Edits to a nanobody against a Pseudomonas viridiflava LysR family regulator

The starting design was a 124-residue nanobody (VHH) set against a mostly helical site on a LysR family transcriptional regulator from Pseudomonas viridiflava. All structures and changes in binding described here were computed, not measured. Numbering runs sequentially along each chain, with no antibody scheme.

Target sequence: MINHPQHKKYFAMRRLNLNHLHTFSLVIAHGSFSAAAERLHLTQPAVSLQVRQLEDQLNLRLIERVGKRLKPTSAGGALLQHISRTAAVVEDTLL

Starting design: QVQLQESGGGLVQAGGSLRLSCAASEHSFVIFAMGWFRQAPGKEREFVAAIRWASGRTYYADSVKGRFTISRDNAKRTQYLQMSSLKPEDTAVYYCAARPPLLFGSDEKDYDYWGQGTQVTVSS

The two are predicted to dock like this:
């Protein structure tokens, strides 16, 4: 059914990457891309790219700079709450 | 960056109660799972309890289930550990800690932020 390059590209763009979500949460948690990169053992450009790819997939800005601090946007804050709740649901299956 | 500050430790008789508090410095706190660890003299630090801030879901070590309750107050950016029916073996330094939301379990290596600790001493 779906062998057209455009159709495969469309489905790939709708699939969220858990590693990108984790990276986004760490950038917010540590307050900087470089601190998140150190925590993840990645380069800062790699972390920045993962967050940008996530934002592009969702067509949403997730991070804003307020002064020298990084803070989530309204959409970024909502996503973080859903990430935390999803993690709790996954943990429940491990009981 | 998140900064954590514990308070409420002290000396208490066996069978007594004590409430520990842990205040966080930043609004990004809502993405953390927050927890308590403790370390008795000569022992390794061990998990006590955790709460996922956004969902309110709580987790306890078997040794404290039914006696300790973890909770949170969003307006004050503070989590609490209510300790009841205290035993001498609960004597330890108690540490508040925080970890990213997509890490699971009680492994202290996953906790990125730690308070300085508060002493709890339970006399017999």
């Amino acid at each position: 059914m779906i062998n057209h390059p455009q159709h495969k590209k469309y489905f790939a763009m709708r699939r969220l990457n858990l590693n990108h979500l984790h990276t986004f949460s760490l950038v917010i948690a540590h307050g900087s891309f470089s601190a998140a990169a150190e925590r993840l053992h990645l380069t800062q450009p790699a972390v920045s790219l993962q967050v940008r790819q996530l934002e592009d997939q969702l067509n949403l800005r997730l991070i804003e700079r307020v002064g020298k601090r990084l803070k989530p946007t309204s959409a970024g804050g909502a996503l973080l709450q859903h990430i935390s709740r999803t993690a709790a649901v996954v943990e429940d299956t491990l009981l | 960056q998140v900064q954590l500050q514990e308070s409420g430790g002290g000396l208490v008789q066996a069978g007594g109660s004590l409430r520990l508090s842990c205040a966080a410095s930043e609004h990004s706190f809502v993405i953390f799972a927050m927890g308590w660890f403790r370390q008795a003299p000569g022992k390794e630090r061990e998990f006590v309890a955790a709460i996922r801030w956004a969902s309110g879901r709580t987790y306890y070590a078997d040794s404290v289930k039914g006696r300790f309750t973890i909770s949170r107050d969003n307006a004050k950016r503070t989590q609490y550990l209510q300790m009841s029916s205290l035993k001498p073996e609960d004597t330890a330094v108690y540490y508040c800690a925080a970890r990213p939301p997509l890490l699971f379990g009680s492994d202290e290596k996953d906790y990125d932020y730690w308070g300085q600790g508060t002493q709890v001493t339970v006399s017999s």

In the starting model, CDR3 laid Pro100, Pro101, Leu102, Leu103 and Phe104 across the target's Leu21 to Leu26 and Ile83 to Glu91 stretches, while its Asp112 and Tyr113 hydrogen bonded to target His30. In CDR1, Ile31 and Phe32 met target Ala29. Binder Arg52 and Arg99 formed salt bridges with target Glu91, and Arg57 with target Asp92.

Step 1. Introduced into the working design, P101K produced a predicted loss in binding. Pro101 of CDR3 had rested against target Ser25, Ile83 and Ser84, and the lysine variant could not be placed reliably. A long, charged side chain probably suited this snug spot poorly, and the loop also lost proline's rigidity. The edit was dropped.

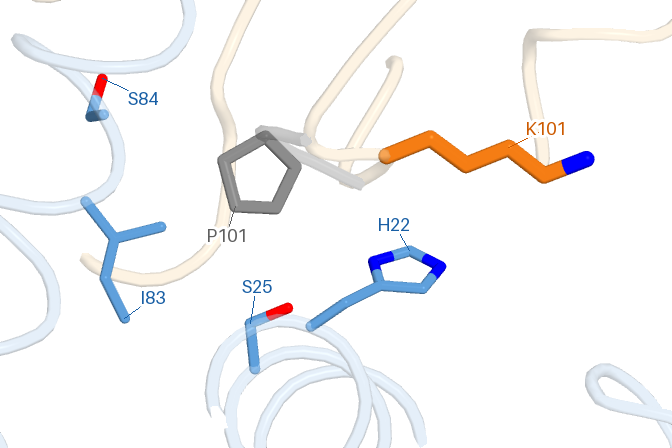
P101K near target His22, Ser25, Ile83 and Ser84, with the old side chain gray, the new one orange and target residues blue. In every panel, a dashed line is a polar contact in that particular model; a bond that most other predictions lack is treated as absent in the text.

Step 2. On a quick pass, L102T/G105T seemed to hurt predicted binding. In CDR3, Leu102 had nestled among target Leu21, His22 and Ile83, while Gly105 only grazed target Glu91. The variant had no dependable bound structure. Threonine may have underfilled the leucine's site or strained the loop at the glycine, but the effects could not be separated. Neither edit was kept.

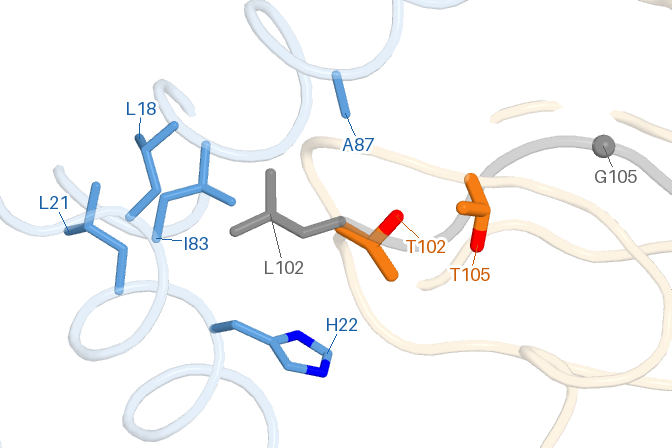
L102T/G105T with target Leu18, Leu21, His22, Ile83 and Ala87.

Step 3. The modeled complex suggested that S106L left binding about the same. Ser106 of CDR3 had made no lasting contact, whereas leucine reached target Leu95. That nonpolar touch at the edge of the site apparently added little, and serine stayed.

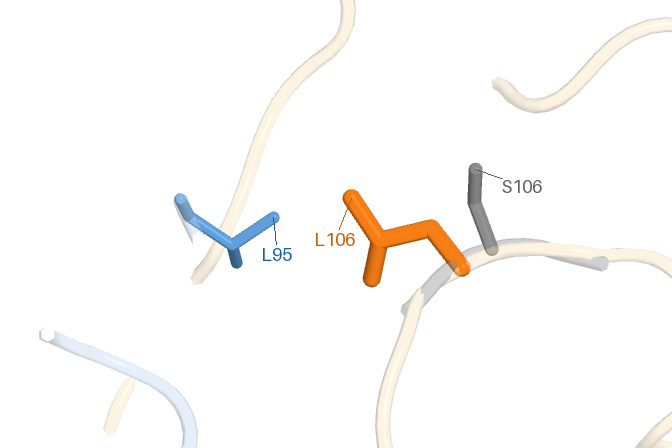
S106L beside target Leu95.

Step 4. The F104N variant was predicted to be less able to bind. The CDR3 ring had covered target Ala87, Val90 and Glu91, and with asparagine the binder's position became uncertain. A small polar amide was probably a poor cover for this largely nonpolar helix face. Phe104 was retained.

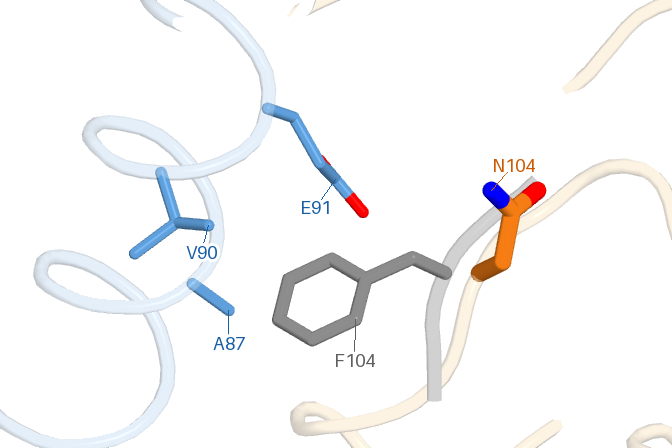
F104N with target Ala87, Val90 and Glu91.

Step 5. Model output for F32K/L103R pointed to impaired binding. Phe32 of CDR1 had leaned on target Ala29, and Leu103 of CDR3 on target His22. Both nonpolar side chains became positively charged, and no trustworthy arrangement emerged to show which mattered. The pair was discarded.

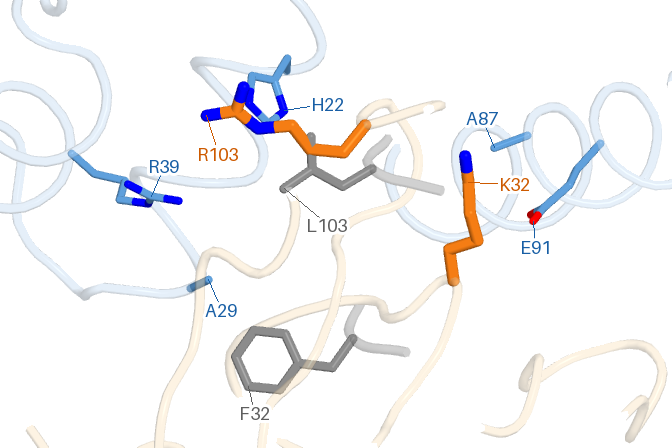
F32K/L103R with target His22, Ala29, Arg39, Ala87 and Glu91.

Step 6. Placed in the working design, P100V/P101T produced a computed loss in binding. These CDR3 prolines had contacted target Leu26 (Pro100) and Ser25, Ile83 and Ser84 (Pro101), and the variant could not be docked with any certainty. Together with step 1, this suggested that proline helped hold the loop in shape, although Pro100 was never changed alone. Both prolines stayed.

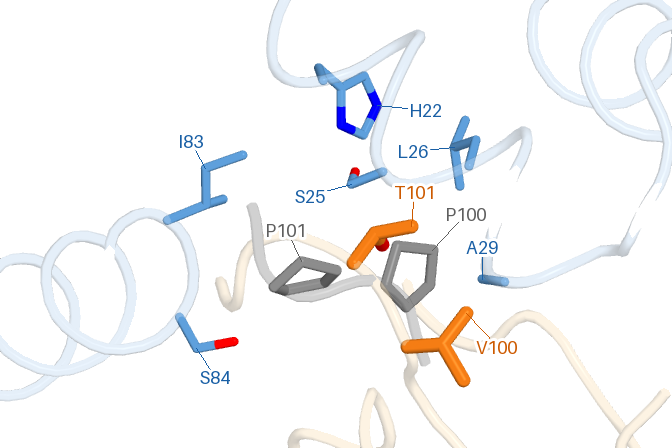
P100V/P101T with target His22, Ser25, Leu26, Ala29, Ile83 and Ser84.

Step 7. At first look, L103R seemed neutral for predicted binding. The leucine's contact with target His22 disappeared, and the arginine lay near the like charge of target Arg39. The contacts did not explain why this cost so little. The result did suggest that the loss in step 5 came from F32K, alone or in combination. Leu103 remained.

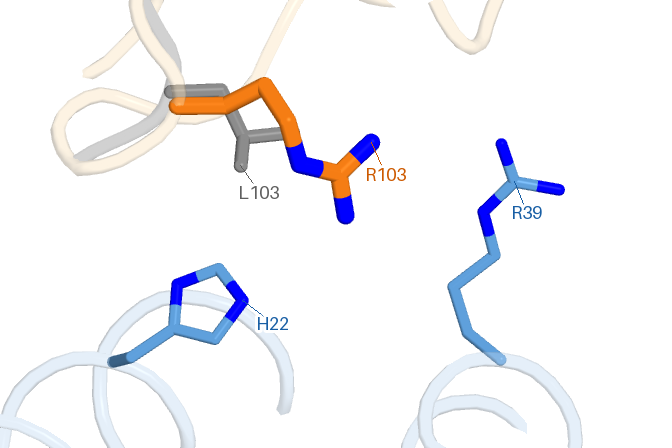
L103R with target His22 and Arg39.

Step 8. The modeled complex suggested that D112Y tightened binding. Asp112 of CDR3 had made a salt bridge with target Arg39 and a hydrogen bond to His30. Tyrosine gave these up, lay against target His22, Leu26 and Arg39, and hydrogen bonded to His22. Burying surface under an aromatic ring was apparently worth more here than the charge pair. D112Y entered the working design.

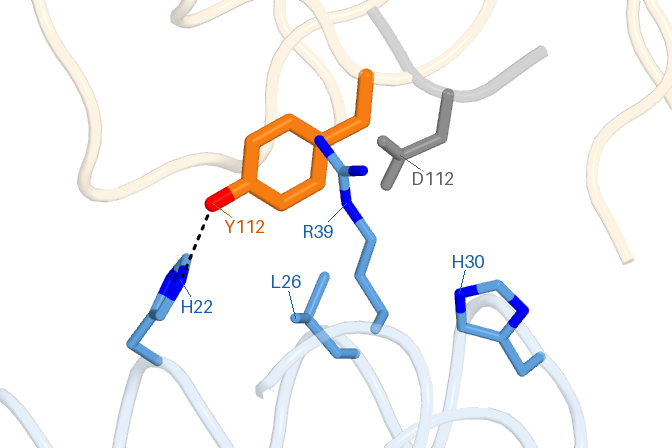
D112Y with target His22, Leu26, His30 and Arg39.

Step 9. The Y113W variant was expected to be better able to bind. Tyr113 of CDR3 had touched target His30 and hydrogen bonded to it. Tryptophan lost that bond but spanned both Ala29 and His30, so its broader ring probably supplied the gain. Elsewhere, binder Tyr59 switched its hydrogen bond from target Glu91 to Asp92. Y113W was carried forward.

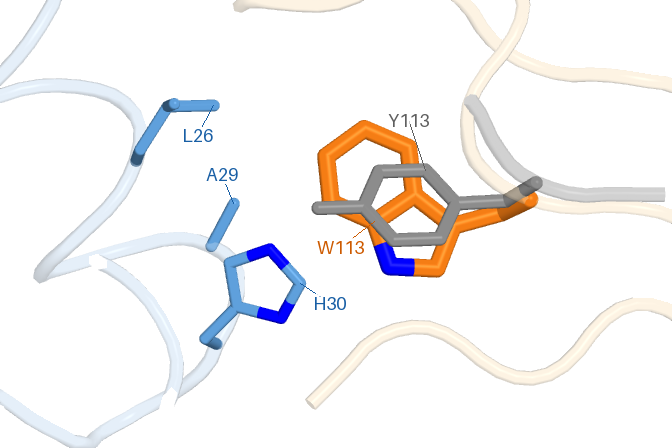
Y113W with target Leu26, Ala29 and His30.

Step 10. Model output for S106L, now on the design carrying Tyr112 and Trp113, indicated impaired binding. Neither serine nor leucine held a contact with the target, and binder Tyr59 regained its hydrogen bond to target Glu91. These contacts did not account for the loss. The edit had been neutral in step 3, so its effect appeared to depend on the background. It was dropped.

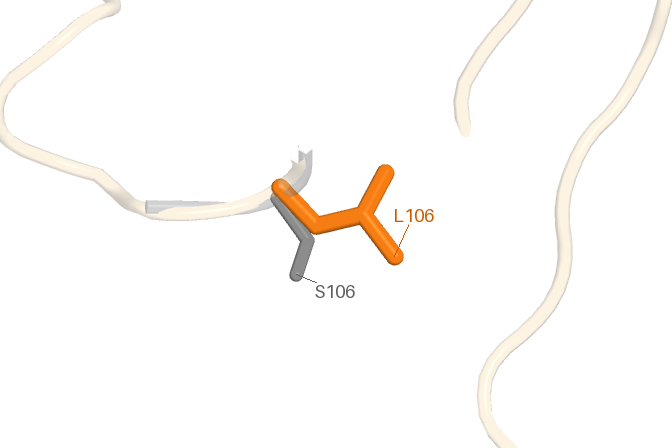
S106L, with no target residue near enough to be drawn.

Step 11. Introduced into the working design, G105S produced a large predicted loss in binding. The backbone of Gly105 had by now been hydrogen bonding to target Glu91, and serine made no stable contact. The binder also shifted: its Phe29 met target Pro72 and Leu80, its Phe32 moved from Ala29 to Ala87, and its Ile31 and Arg52 lost their packing against Leu80 and Ala87, respectively. Glycine may have allowed a backbone shape that serine could not easily adopt, and it was retained.

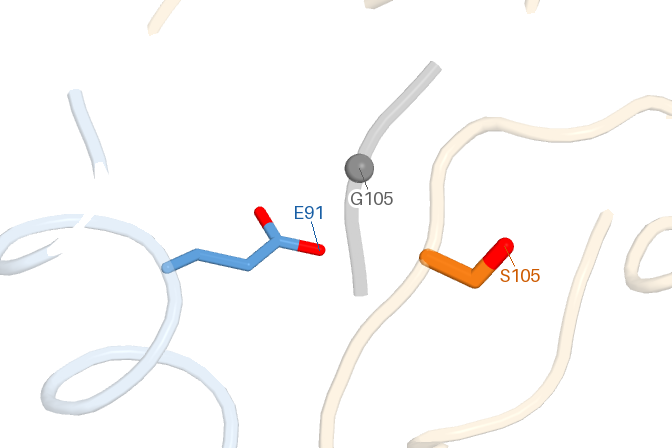
G105S beside target Glu91.

Step 12. On a quick pass, S28F/I31Y seemed to help predicted binding. In CDR1, Ser28 had only skimmed target Ile28 and Ala29, whereas phenylalanine settled against Ala29. Ile31 had touched target Ser25 and Leu80; tyrosine lay along Gly77, Leu80 and Gln81, with a backbone hydrogen bond to Ser84. Binder Tyr59 moved its hydrogen bond from target Asp92 back to Glu91. Either ring could have helped by covering more surface, and both were kept.

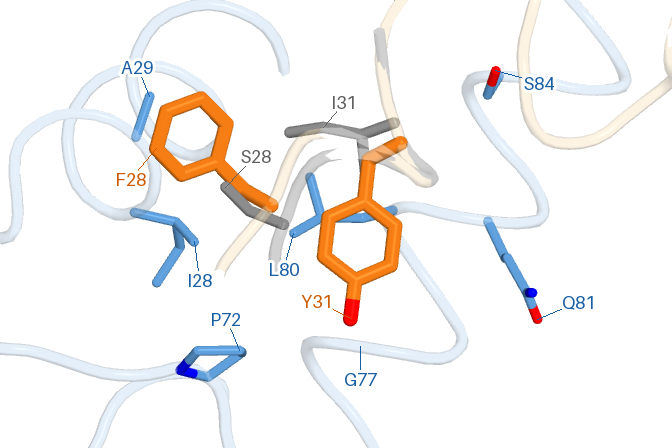
S28F/I31Y with target Ile28, Ala29, Pro72, Gly77, Leu80, Gln81 and Ser84.

Step 13. The modeled complex suggested that Y31S/R57N tightened binding. Serine at 31 gave up the tyrosine's contacts with target Gly77 and Ser84, but still touched Leu80 and hydrogen bonded to Gln81, as did the backbone of binder Val30. In CDR2, Asn57 replaced the arginine's salt bridge to target Asp92 with a hydrogen bond and rested against Ala88. Binder Tyr59 also bonded to Asp92. Shorter polar side chains may have fitted this helix more closely, though neither edit could be credited alone. Both joined the working design.

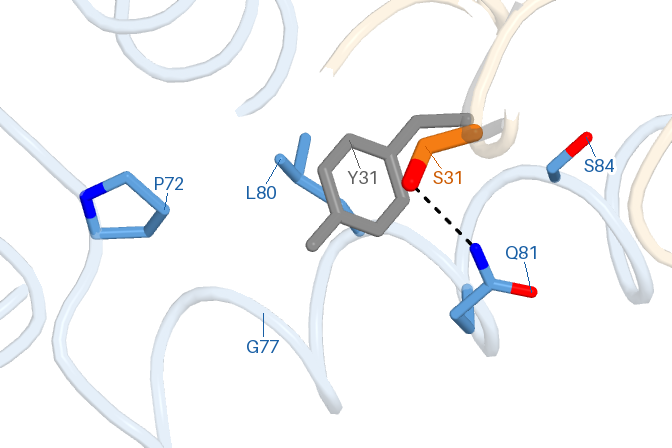
Y31S with target Pro72, Gly77, Leu80, Gln81 and Ser84.

Step 14. The F28S variant was predicted to be less able to bind. Restoring serine removed the CDR1 contact with target Ala29, and the hydrogen bonds from binder Val30 and Ser31 to target Gln81 vanished too. This isolated a contribution from Phe28, which probably both covered Ala29 and positioned the loop. Phenylalanine stayed.

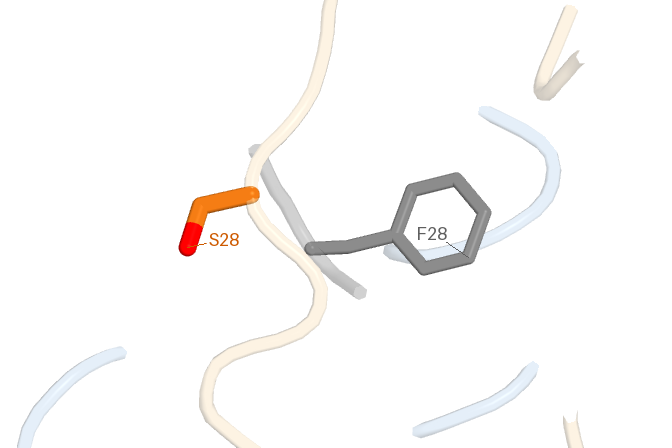
F28S, with the old binder laid onto the new pose and no target residue near enough to be drawn.

Step 15. Model output for F28S/G105S showed greatly impaired binding. Ser28 again lost target Ala29, and the CDR1 bonds to target Gln81 broke. Ser105 merely brushed target Glu91, where glycine had made a backbone hydrogen bond. The loss exceeded that from F28S alone, consistent with two loops being weakened at once. Neither edit was kept.

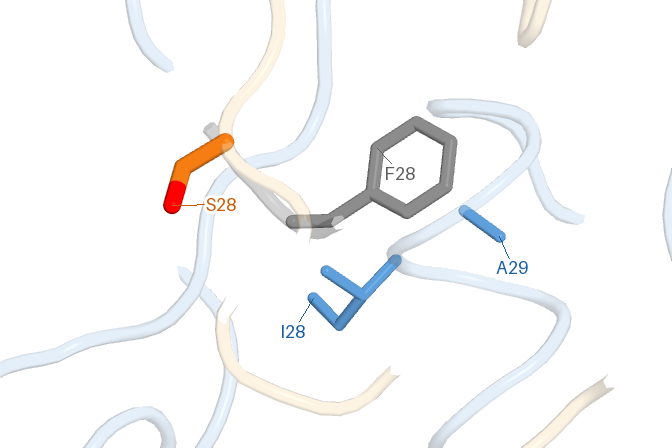
F28S/G105S, showing position 28 with target Ile28 and Ala29.

Step 16. Introduced alone into the working design, G105S produced a predicted loss in binding, milder than in step 11 or 15. The backbone hydrogen bond to target Glu91 was again lost, with nothing to replace it. This supported the idea that the loop needed glycine to present its backbone there. Gly105 was retained.

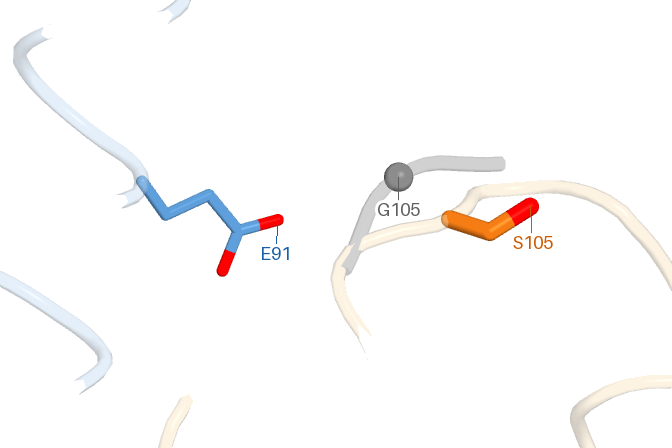
G105S next to target Glu91.

The best design overall came from step 13 and carried S28F/I31S/R57N/D112Y/Y113W. It was predicted to bind far better than the starting design, with a confidently modeled interface.

Final design: QVQLQESGGGLVQAGGSLRLSCAASEHFFVSFAMGWFRQAPGKEREFVAAIRWASGNTYYADSVKGRFTISRDNAKRTQYLQMSSLKPEDTAVYYCAARPPLLFGSDEKDYYWWGQGTQVTVSS

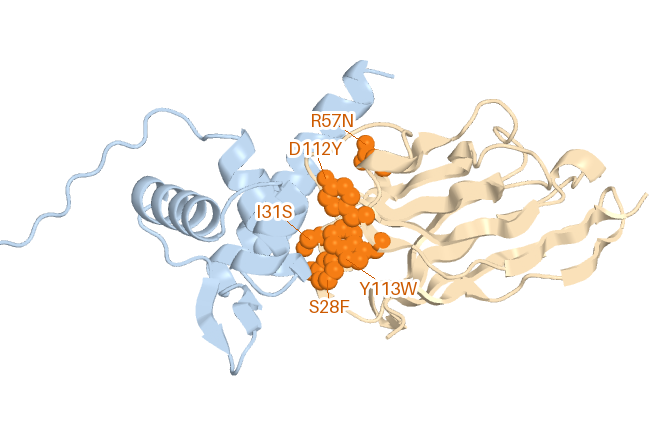
The whole final complex, with the target pale blue, the binder pale orange and side chains that differ from the start as orange spheres.

Against this target, the predictions favored a largely nonpolar CDR3 core: Pro100 and Pro101 over target Leu26, Ser25 and Ile83, Leu102 near Leu21 and Ile83, and Phe104 over Ala87 and Val90. They also favored aromatic side chains around it, with Phe28, Phe32 and Trp113 at target Ala29, and Tyr112 at Leu26 and Arg39. The evidence for Phe32, Pro100 and Leu102 came only from paired edits.

The favored polar contacts lay along the target helix running from Gln81 to Asp92. Short polar side chains at binder positions 31 and 57, introduced together, hydrogen bonded to Gln81 and Asp92. Target Glu91 took a backbone hydrogen bond from Gly105 and salt bridges from Arg52 and Arg99, though those arginines were never varied.

The predictions argued against lysine at 101, asparagine at 104, and serine at 28 or 105. Arginine at 103 was tolerated without benefit, and leucine at 106 was neutral at best. A salt bridge was not worth keeping for its own sake, since designs that gave one up at 112 or 57 were predicted to bind better.